Student: The target is a bacterial MOSC domain-containing protein, possibly just one domain of it, and the binder is a 119-residue nanobody.

Target sequence: MTSETAPRMVEAFAHAAGSAAVRVPGGATGWVGTLTHIHIAPAASFEMEALSEAVCVAGRGIEGDRYFLGTGTYSPKPDVREVTLIEQEALDALNRNDPPLQEGPLRLLPGDHRRNLTVRGVPLNHLVGRRFRVGAVILRGGRLNFPCRYLEELLGMPVYLPLYNRSGLNCGIESGGVIRPGDAIELLD

Starting nanobody: EVQLVESGGGLVKPGGSLRLSCAASGFNGPPDRSFWFRQAPGKEREFVSAIGIDGSTYYADSVKGRFTISRDNAKNSLYLQMNSLRAEDTAVYYCVTRLAYGRYGRRYWGQGTLVTVSS

Backbone model:
Amino acid sequence: MTSETAPRMVEAFAHAAGSAAVRVPGGATGWVGTLTHIHIAPAASFEMEALSEAVCVAGRGIEGDRYFLGTGTYSPKPDVREVTLIEQEALDALNRNDPPLQEGPLRLLPGDHRRNLTVRGVPLNHLVGRRFRVGAVILRGGRLNFPCRYLEELLGMPVYLPLYNRSGLNCGIESGGVIRPGDAIELLD
Amino acid sequence: EVQLVESGGGLVKPGGSLRLSCAASGFNGPPDRSFWFRQAPGKEREFVSAIGIDGSTYYADSVKGRFTISRDNAKNSLYLQMNSLRAEDTAVYYCVTRLAYGRYGRRYWGQGTLVTVSS
Repeated sequence: MTSETAPRMVEAFAHAAGSAAVRVPGGATGWVGTLTHIHIAPAASFEMEALSEAVCVAGRGIEGDRYFLGTGTYSPKPDVREVTLIEQEALDALNRNDPPLQEGPLRLLPGDHRRNLTVRGVPLNHLVGRRFRVGAVILRGGRLNFPCRYLEELLGMPVYLPLYNRSGLNCGIESGGVIRPGDAIELLD
Repeated sequence: EVQLVESGGGLVKPGGSLRLSCAASGFNGPPDRSFWFRQAPGKEREFVSAIGIDGSTYYADSVKGRFTISRDNAKNSLYLQMNSLRAEDTAVYYCVTRLAYGRYGRRYWGQGTLVTVSS
């Protein structure tokens, strides 16, 4: 039925003896990820809403989201938290309890994690300080997002340990545009 | 229409006990997750306890060991047994229910019941 798309092939670049090779721009690592979900909330206390598309604004965030509204009403500023990402694989692992870190599965619903972008096949922890694209939008990895007591209390479940070191990446938006679930995600230089 | 009605609040002395109840109606099947939250005068709302559809429970550190959440699916009711009550437990207690609608959850809140712990 659906064939698996092979990872984007990175063109090998042989270099003259003794010189560092020039890397192929974008996608040089050989991975291509996918945006699976987009969620926003207009304020910290509001439920996360799934979107079929989102407008990303450089230096501000996603239109309609609490980070955009909180920083963008009068004074948009670059922030480590303009958009937040998490790996679907981490969420799937918690929901399967595999490896078994709890007595049973946590039963997270989409958006429970309260990050903006859920991604698959993207090594987020390795993107700190790196530029990458989500569709036409260019992001820069900031700091790793760490699980906190607020999320555990909001969800009423022990997510801190299972999410430790897998809780996502806070990013800035360098170049805006529209994104949709299904968009490809690739490393830039 | 989803409705949540809390009861069992009142005045109690420190060290005493109360049992809160929440009657739920207006939906089919067990909720995905049920909660107690509380709000003391002049403070932000805070998490107290939760129980999942599978019976798993979770408690705020401030109440762990003193409070017990339980649920009766046949009666569509949620309970909070509160023992060893302290003055700092004084608050309006809210029943909260999350219903799963396909890929998303939605929370419904009751109107609250007042618990006062005072000498």

Where on the target is the site?

Tutor: It centers on a helical stretch from Glu152 to Leu155 and the loop that follows, Gly156 to Pro158. Other target loops contribute Glu47 to Ser52, Arg107, Leu109 and Asp112. All the structures and outcomes here are computed predictions, and none has been checked by experiment. Numbering runs sequentially along each chain, with no antibody scheme, and both chains happen to have an Arg107.

Student: What does F35N do in the binder's CDR1?

Tutor: It is expected to reduce affinity greatly. Phe35 rests against target Leu155 in the starting design, whereas the asparagine variant has no reliable placement on the target. A small polar amide is probably a poor replacement for an aromatic ring beside a leucine.

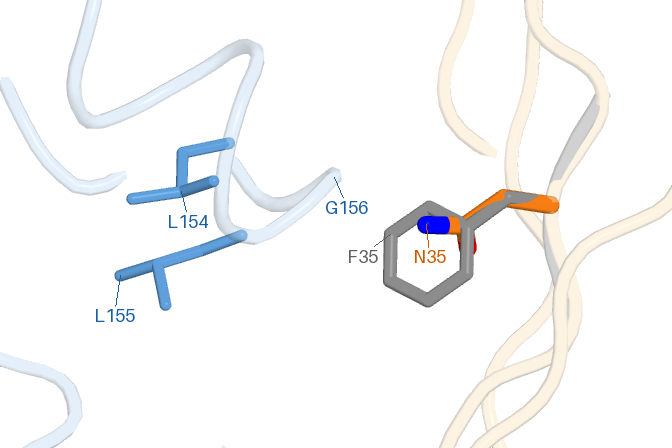
F35N near target Leu154, Leu155 and Gly156, with the old side chain gray, the new one orange and target residues blue. Only one of the repeated predictions is pictured each time, with dashes for its possible hydrogen bonds; only those that persist from model to model count as bonds in the text.

Student: And I53E, in CDR2?

Tutor: Predicted affinity is about the same. Ile53 lies against target Arg107. Glutamate could in principle pair with that arginine, but it makes no lasting target contact, and binder Asp54 also stops packing there. That packing seems to count for little, and the starting design stays in place.

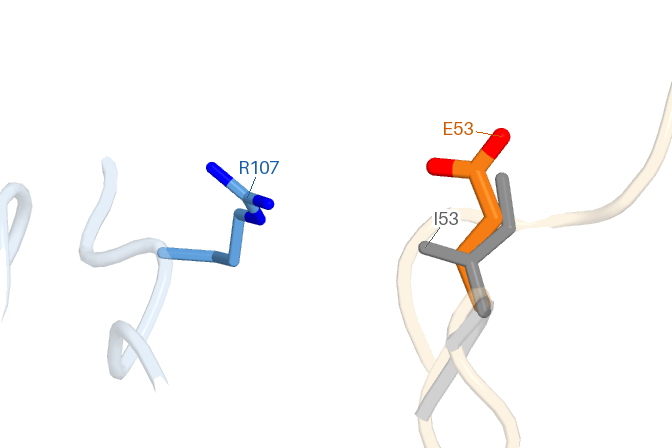
I53E beside target Arg107.

Student: How does A50D, also in CDR2, fare?

Tutor: The calculation strongly disfavors it. Binder Ala50 fits against target Gly156, where the lack of a side chain allows a close approach. With aspartate, no convincing complex emerges, perhaps because there is neither room for a carboxylate nor a partner for its charge.

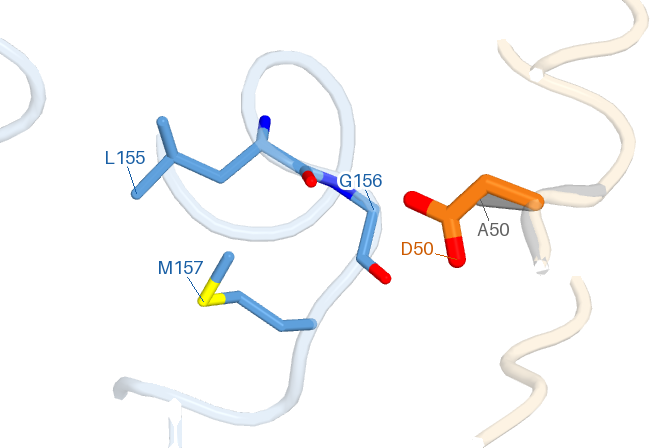
A50D with target Leu155, Gly156 and Met157.

Student: What about Y58L in the same loop?

Tutor: This variant is expected to be a much weaker binder. Tyr58 hydrogen-bonds to target Glu152 and lies against that residue, Gly156, Met157 and Pro158. Leucine leaves the binding mode uncertain. It is hydrophobic but has no flat ring or hydroxyl, which suggests that nonpolar bulk alone is insufficient here.

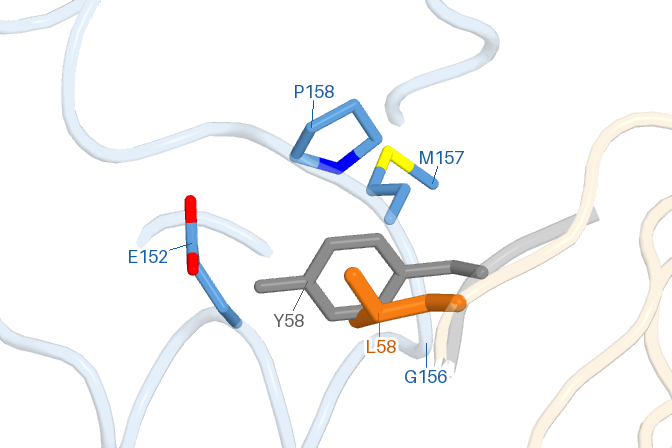
Y58L with target Glu152, Gly156, Met157 and Pro158.

Student: The next step is R107I, in the binder's CDR3. What happens?

Tutor: The predicted effect is strongly negative. Binder Arg107 leans on target Leu154 and donates a hydrogen bond to its backbone, near the end of the helix. Isoleucine's side chain cannot make that bond, which may be why the variant cannot be placed with confidence.

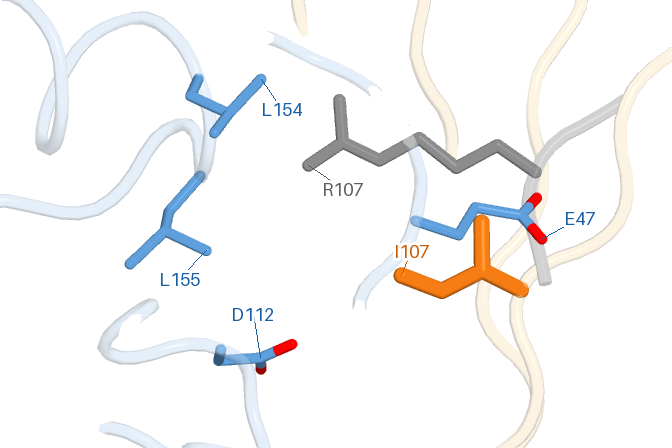
Binder R107I with target Glu47, Asp112, Leu154 and Leu155.

Student: And R107M, with a longer, unbranched side chain?

Tutor: It too is expected to reduce affinity sharply, and no dependable pose is found. Methionine resembles arginine's flexible stem and might cover target Leu154, but it offers no charge or side-chain hydrogen-bond donor. Together, the two substitutions suggest that arginine's charged tip is what matters.

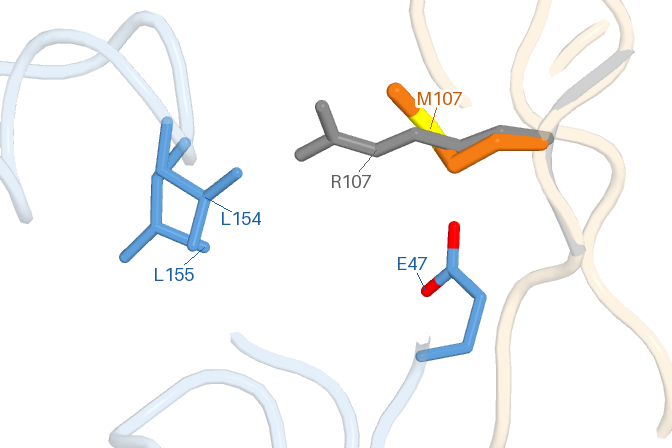
Binder R107M with target Glu47, Leu154 and Leu155.

Student: Back in CDR2, what does Y58A do?

Tutor: It is heavily disfavored by the calculation. The model cannot settle on a complex, and a methyl group is presumably too short to reach target Glu152 or cover the Gly156 to Pro158 loop as tyrosine does.

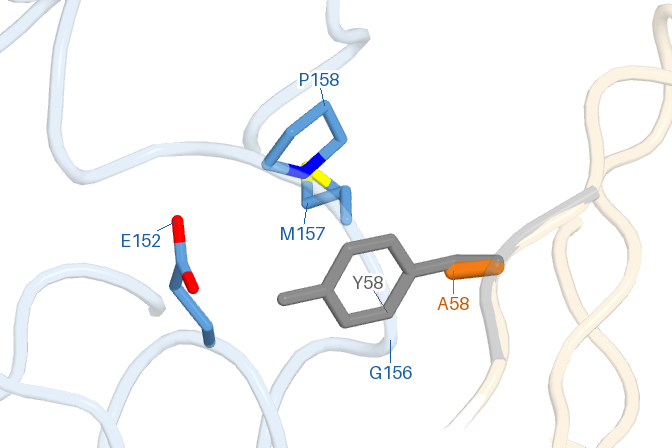
Y58A beside target Glu152 and the Gly156 to Pro158 loop.

Student: R103D reverses a charge in CDR3. How does it compare?

Tutor: The predicted effect is neutral. Arg103 only grazes target Pro110, and aspartate finds no consistent partner. Elsewhere, binder Asp32 gains a salt bridge to target Arg107, while binder Asp54 loses its packing on that residue. Position 103 looks peripheral in this design, and the substitution is not kept.

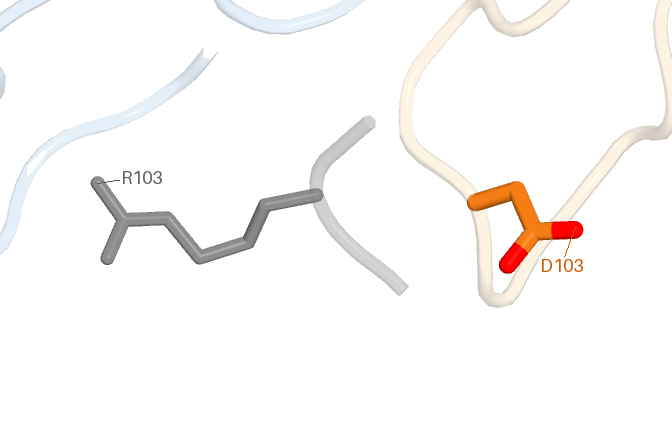
R103D, with no target residue near enough to be drawn.

Student: What about its neighbor, with Y104T?

Tutor: This is expected to enhance affinity, and it becomes the best design so far, so later steps carry Thr104. Tyrosine and threonine both merely brush target Pro110, so the contacts do not explain the gain. A smaller side chain might let CDR3 sit more comfortably, but that is conjecture.

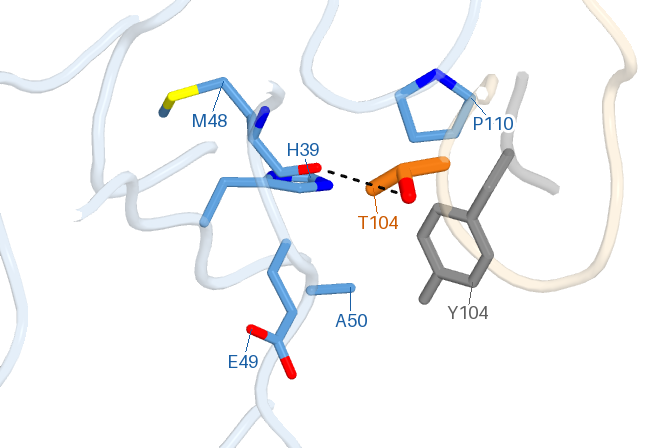
Y104T with target His39, Met48, Glu49, Ala50 and Pro110.

Student: On that background, what does R98Y do in CDR3?

Tutor: A much weaker binder is expected. Arg98 forms a salt bridge with target Asp112 and lies along target Leu109, while the tyrosine variant has no trustworthy pose. A ring could still pack on leucine, but it cannot complement aspartate's charge, and its shape may fit poorly.

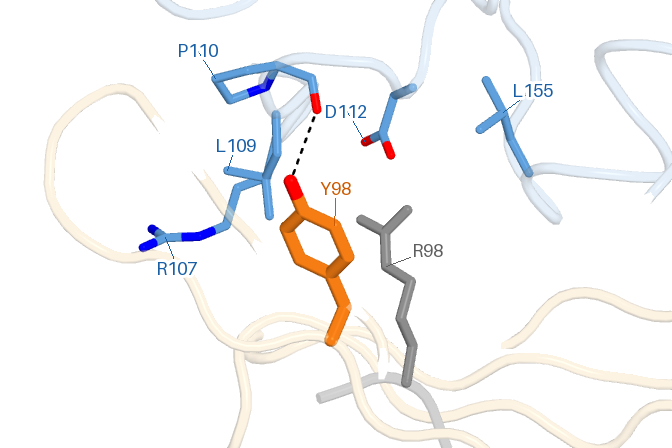
R98Y with target Arg107, Leu109, Pro110, Asp112 and Leu155.

Student: And A100P, further along that loop?

Tutor: The predicted effect is negative, though less severe. Ala100 sits against target Leu109, which proline only skims. Proline also restricts the backbone and removes its amide hydrogen, so the cost may come from loop shape rather than the looser contact itself.

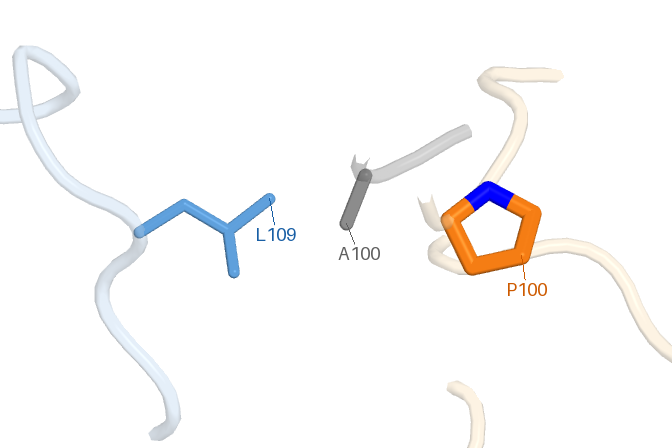
A100P beside target Leu109.

Student: Y58S puts a small hydroxyl side chain in CDR2. What is the result?

Tutor: It is expected to reduce affinity greatly. In the best design so far, Tyr58 still bonds to target Glu152 and covers Gly156 to Pro158. Serine gives no well-defined complex. A hydroxyl apparently does little without the ring that holds it out and supplies the packing.

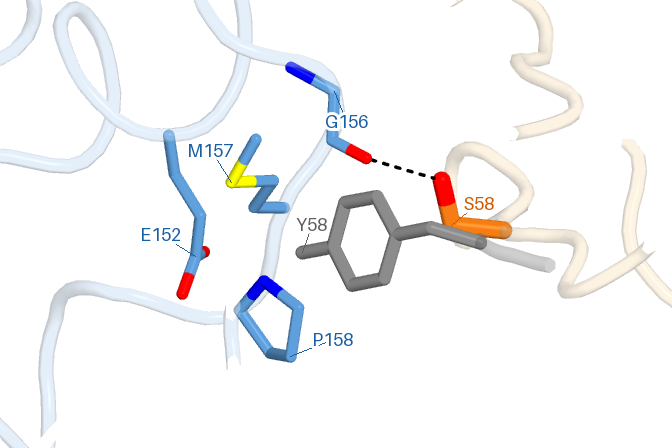
Y58S with target Glu152, Gly156, Met157 and Pro158.

Student: How does R33W, in CDR1, turn out?

Tutor: The calculation disfavors it by a wide margin. Arg33 rests on target Met157. Tryptophan often pairs well with methionine, yet here the binder's placement becomes unreliable. The rigid double ring may not fit a space that suits a slender, flexible, polar side chain.

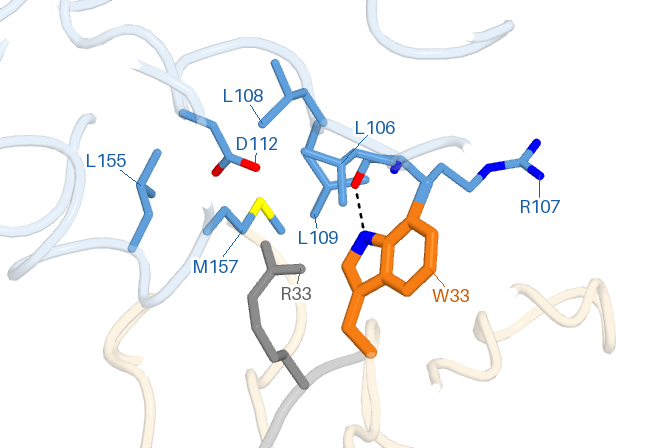
R33W with target Leu106 to Leu109, Asp112, Leu155 and Met157.

Student: What about an acidic residue in CDR2, with Y58E?

Tutor: The predicted effect is large and negative, with no credible pose. Glutamate gives up the ring's packing on the target loop and would put a negative charge near target Glu152. Repulsion may contribute, but leucine, alanine and serine also fare badly, so losing tyrosine itself is the likelier common cause.

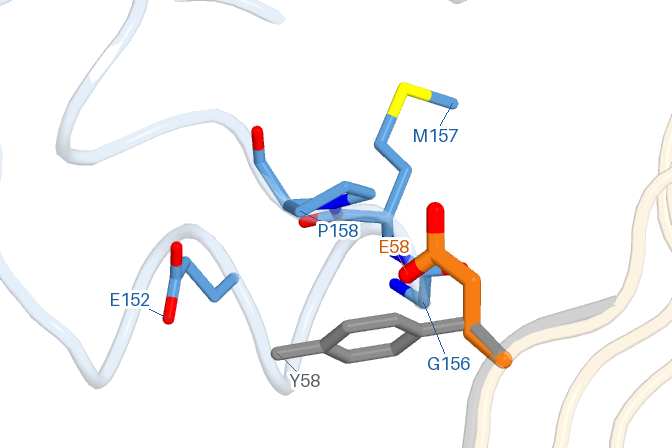
Y58E near target Glu152 and Gly156 to Pro158.

Student: And the charge reversal D32R, in CDR1?

Tutor: That variant is expected to be a far weaker binder. Asp32 has only a glancing contact with target Leu109, which hardly accounts for the unresolved complex with arginine. However, Asp32 pairs with target Arg107 in the R103D variant, so a long, positive side chain here may be repelled or crowded.

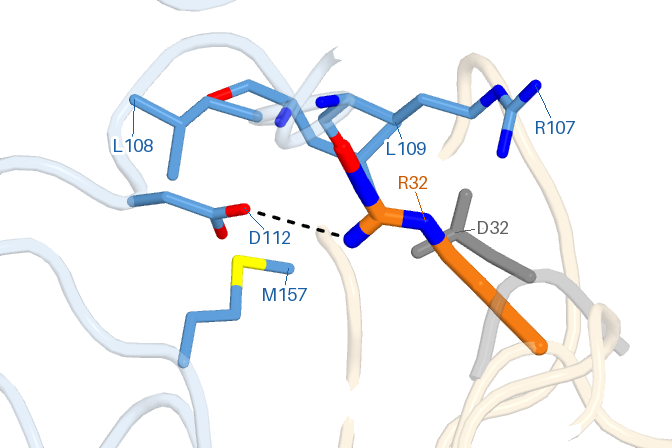
D32R with target Arg107, Leu108, Leu109, Asp112 and Met157.

Student: What happens with T104N, in CDR3?

Tutor: Expected affinity is essentially unchanged, so Thr104 stays. A faint contact with target Pro110 gives way to equally faint ones with target Met48 and Ala50. Binder Asp32 gains a salt bridge to target Arg107, again without a net benefit. Either small polar residue seems acceptable at 104.

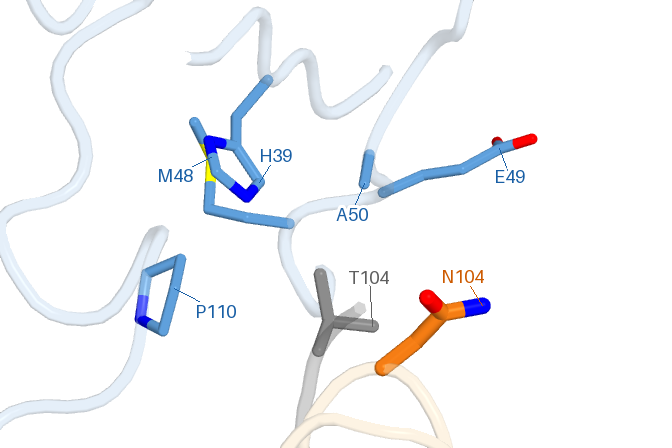
T104N with target His39, Met48, Glu49, Ala50 and Pro110.

Student: And G105P, one residue along?

Tutor: It is expected to enhance affinity greatly and becomes the best design so far. Gly105 hardly meets target Glu47 and Leu109, whereas proline packs against Glu47. Binder Arg98 gains a salt bridge to that same glutamate, while it and binder Ala100 give up their packing on target Leu109. Proline may hold CDR3 in a shape that faces the acidic residue, making that exchange worthwhile.

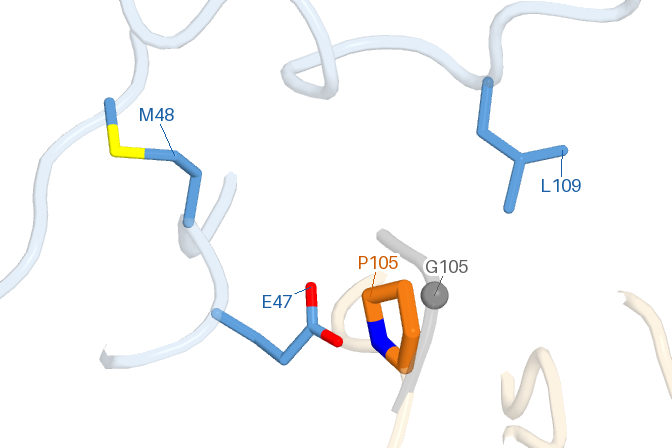
G105P with target Glu47, Met48 and Leu109.

Student: Which design comes out best overall?

Tutor: The one carrying Y104T+G105P, which is expected to be a much stronger binder than the start.

Its sequence is: EVQLVESGGGLVKPGGSLRLSCAASGFNGPPDRSFWFRQAPGKEREFVSAIGIDGSTYYADSVKGRFTISRDNAKNSLYLQMNSLRAEDTAVYYCVTRLAYGRTPRRYWGQGTLVTVSS

Its interface is predicted with moderate confidence. Binder Arg98 bridges to target Glu47 and Asp112, and binder Arg107 pairs with Glu47 while keeping its bond to Leu154. Binder Arg33 hydrogen-bonds to the target backbone at Leu155 and Gly156, and binder Arg103 does so at target Ala50.

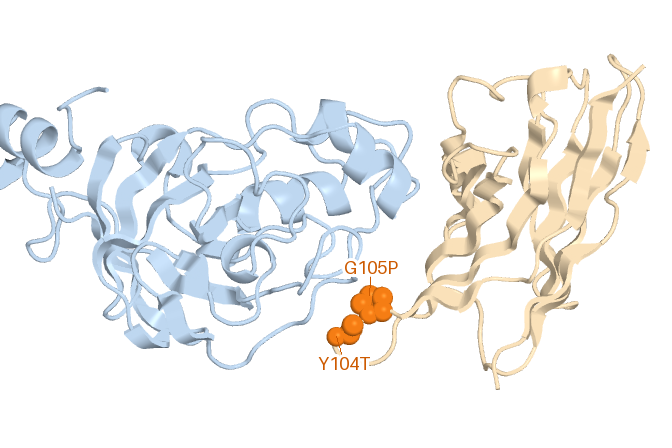
The whole final complex, with the target pale blue, the binder pale orange and the Y104T+G105P side chains as orange spheres.

Student: So what does this target want from a binder?

Tutor: The predictions favor a close fit around the end of the target helix and the loop after it. On the binder, that means an aromatic Phe35 against target Leu155, a small Ala50 against target Gly156, and Tyr58, whose ring covers the loop while its hydroxyl reaches target Glu152. Framework Phe47 also lies on target Glu153 and Gly156, and binder Asp54 pairs with target Arg107, though no step tests either.

They also favor arginines at binder positions 33, 98 and 107, which between them engage the target's backbone and its acidic Glu47 and Asp112. In CDR3, a small polar residue is preferred at 104 and proline at 105. Binder positions 53 and 103 tolerate the acidic substitutions tried, without gain.

The calculation disfavors asparagine at 35, aspartate at 50, arginine at 32, bulky aromatics at 33 or 98, nonpolar residues at 107 and every replacement tried for Tyr58. Proline is also disfavored at 100, so the predicted value of restricting CDR3 depends on where the restriction sits.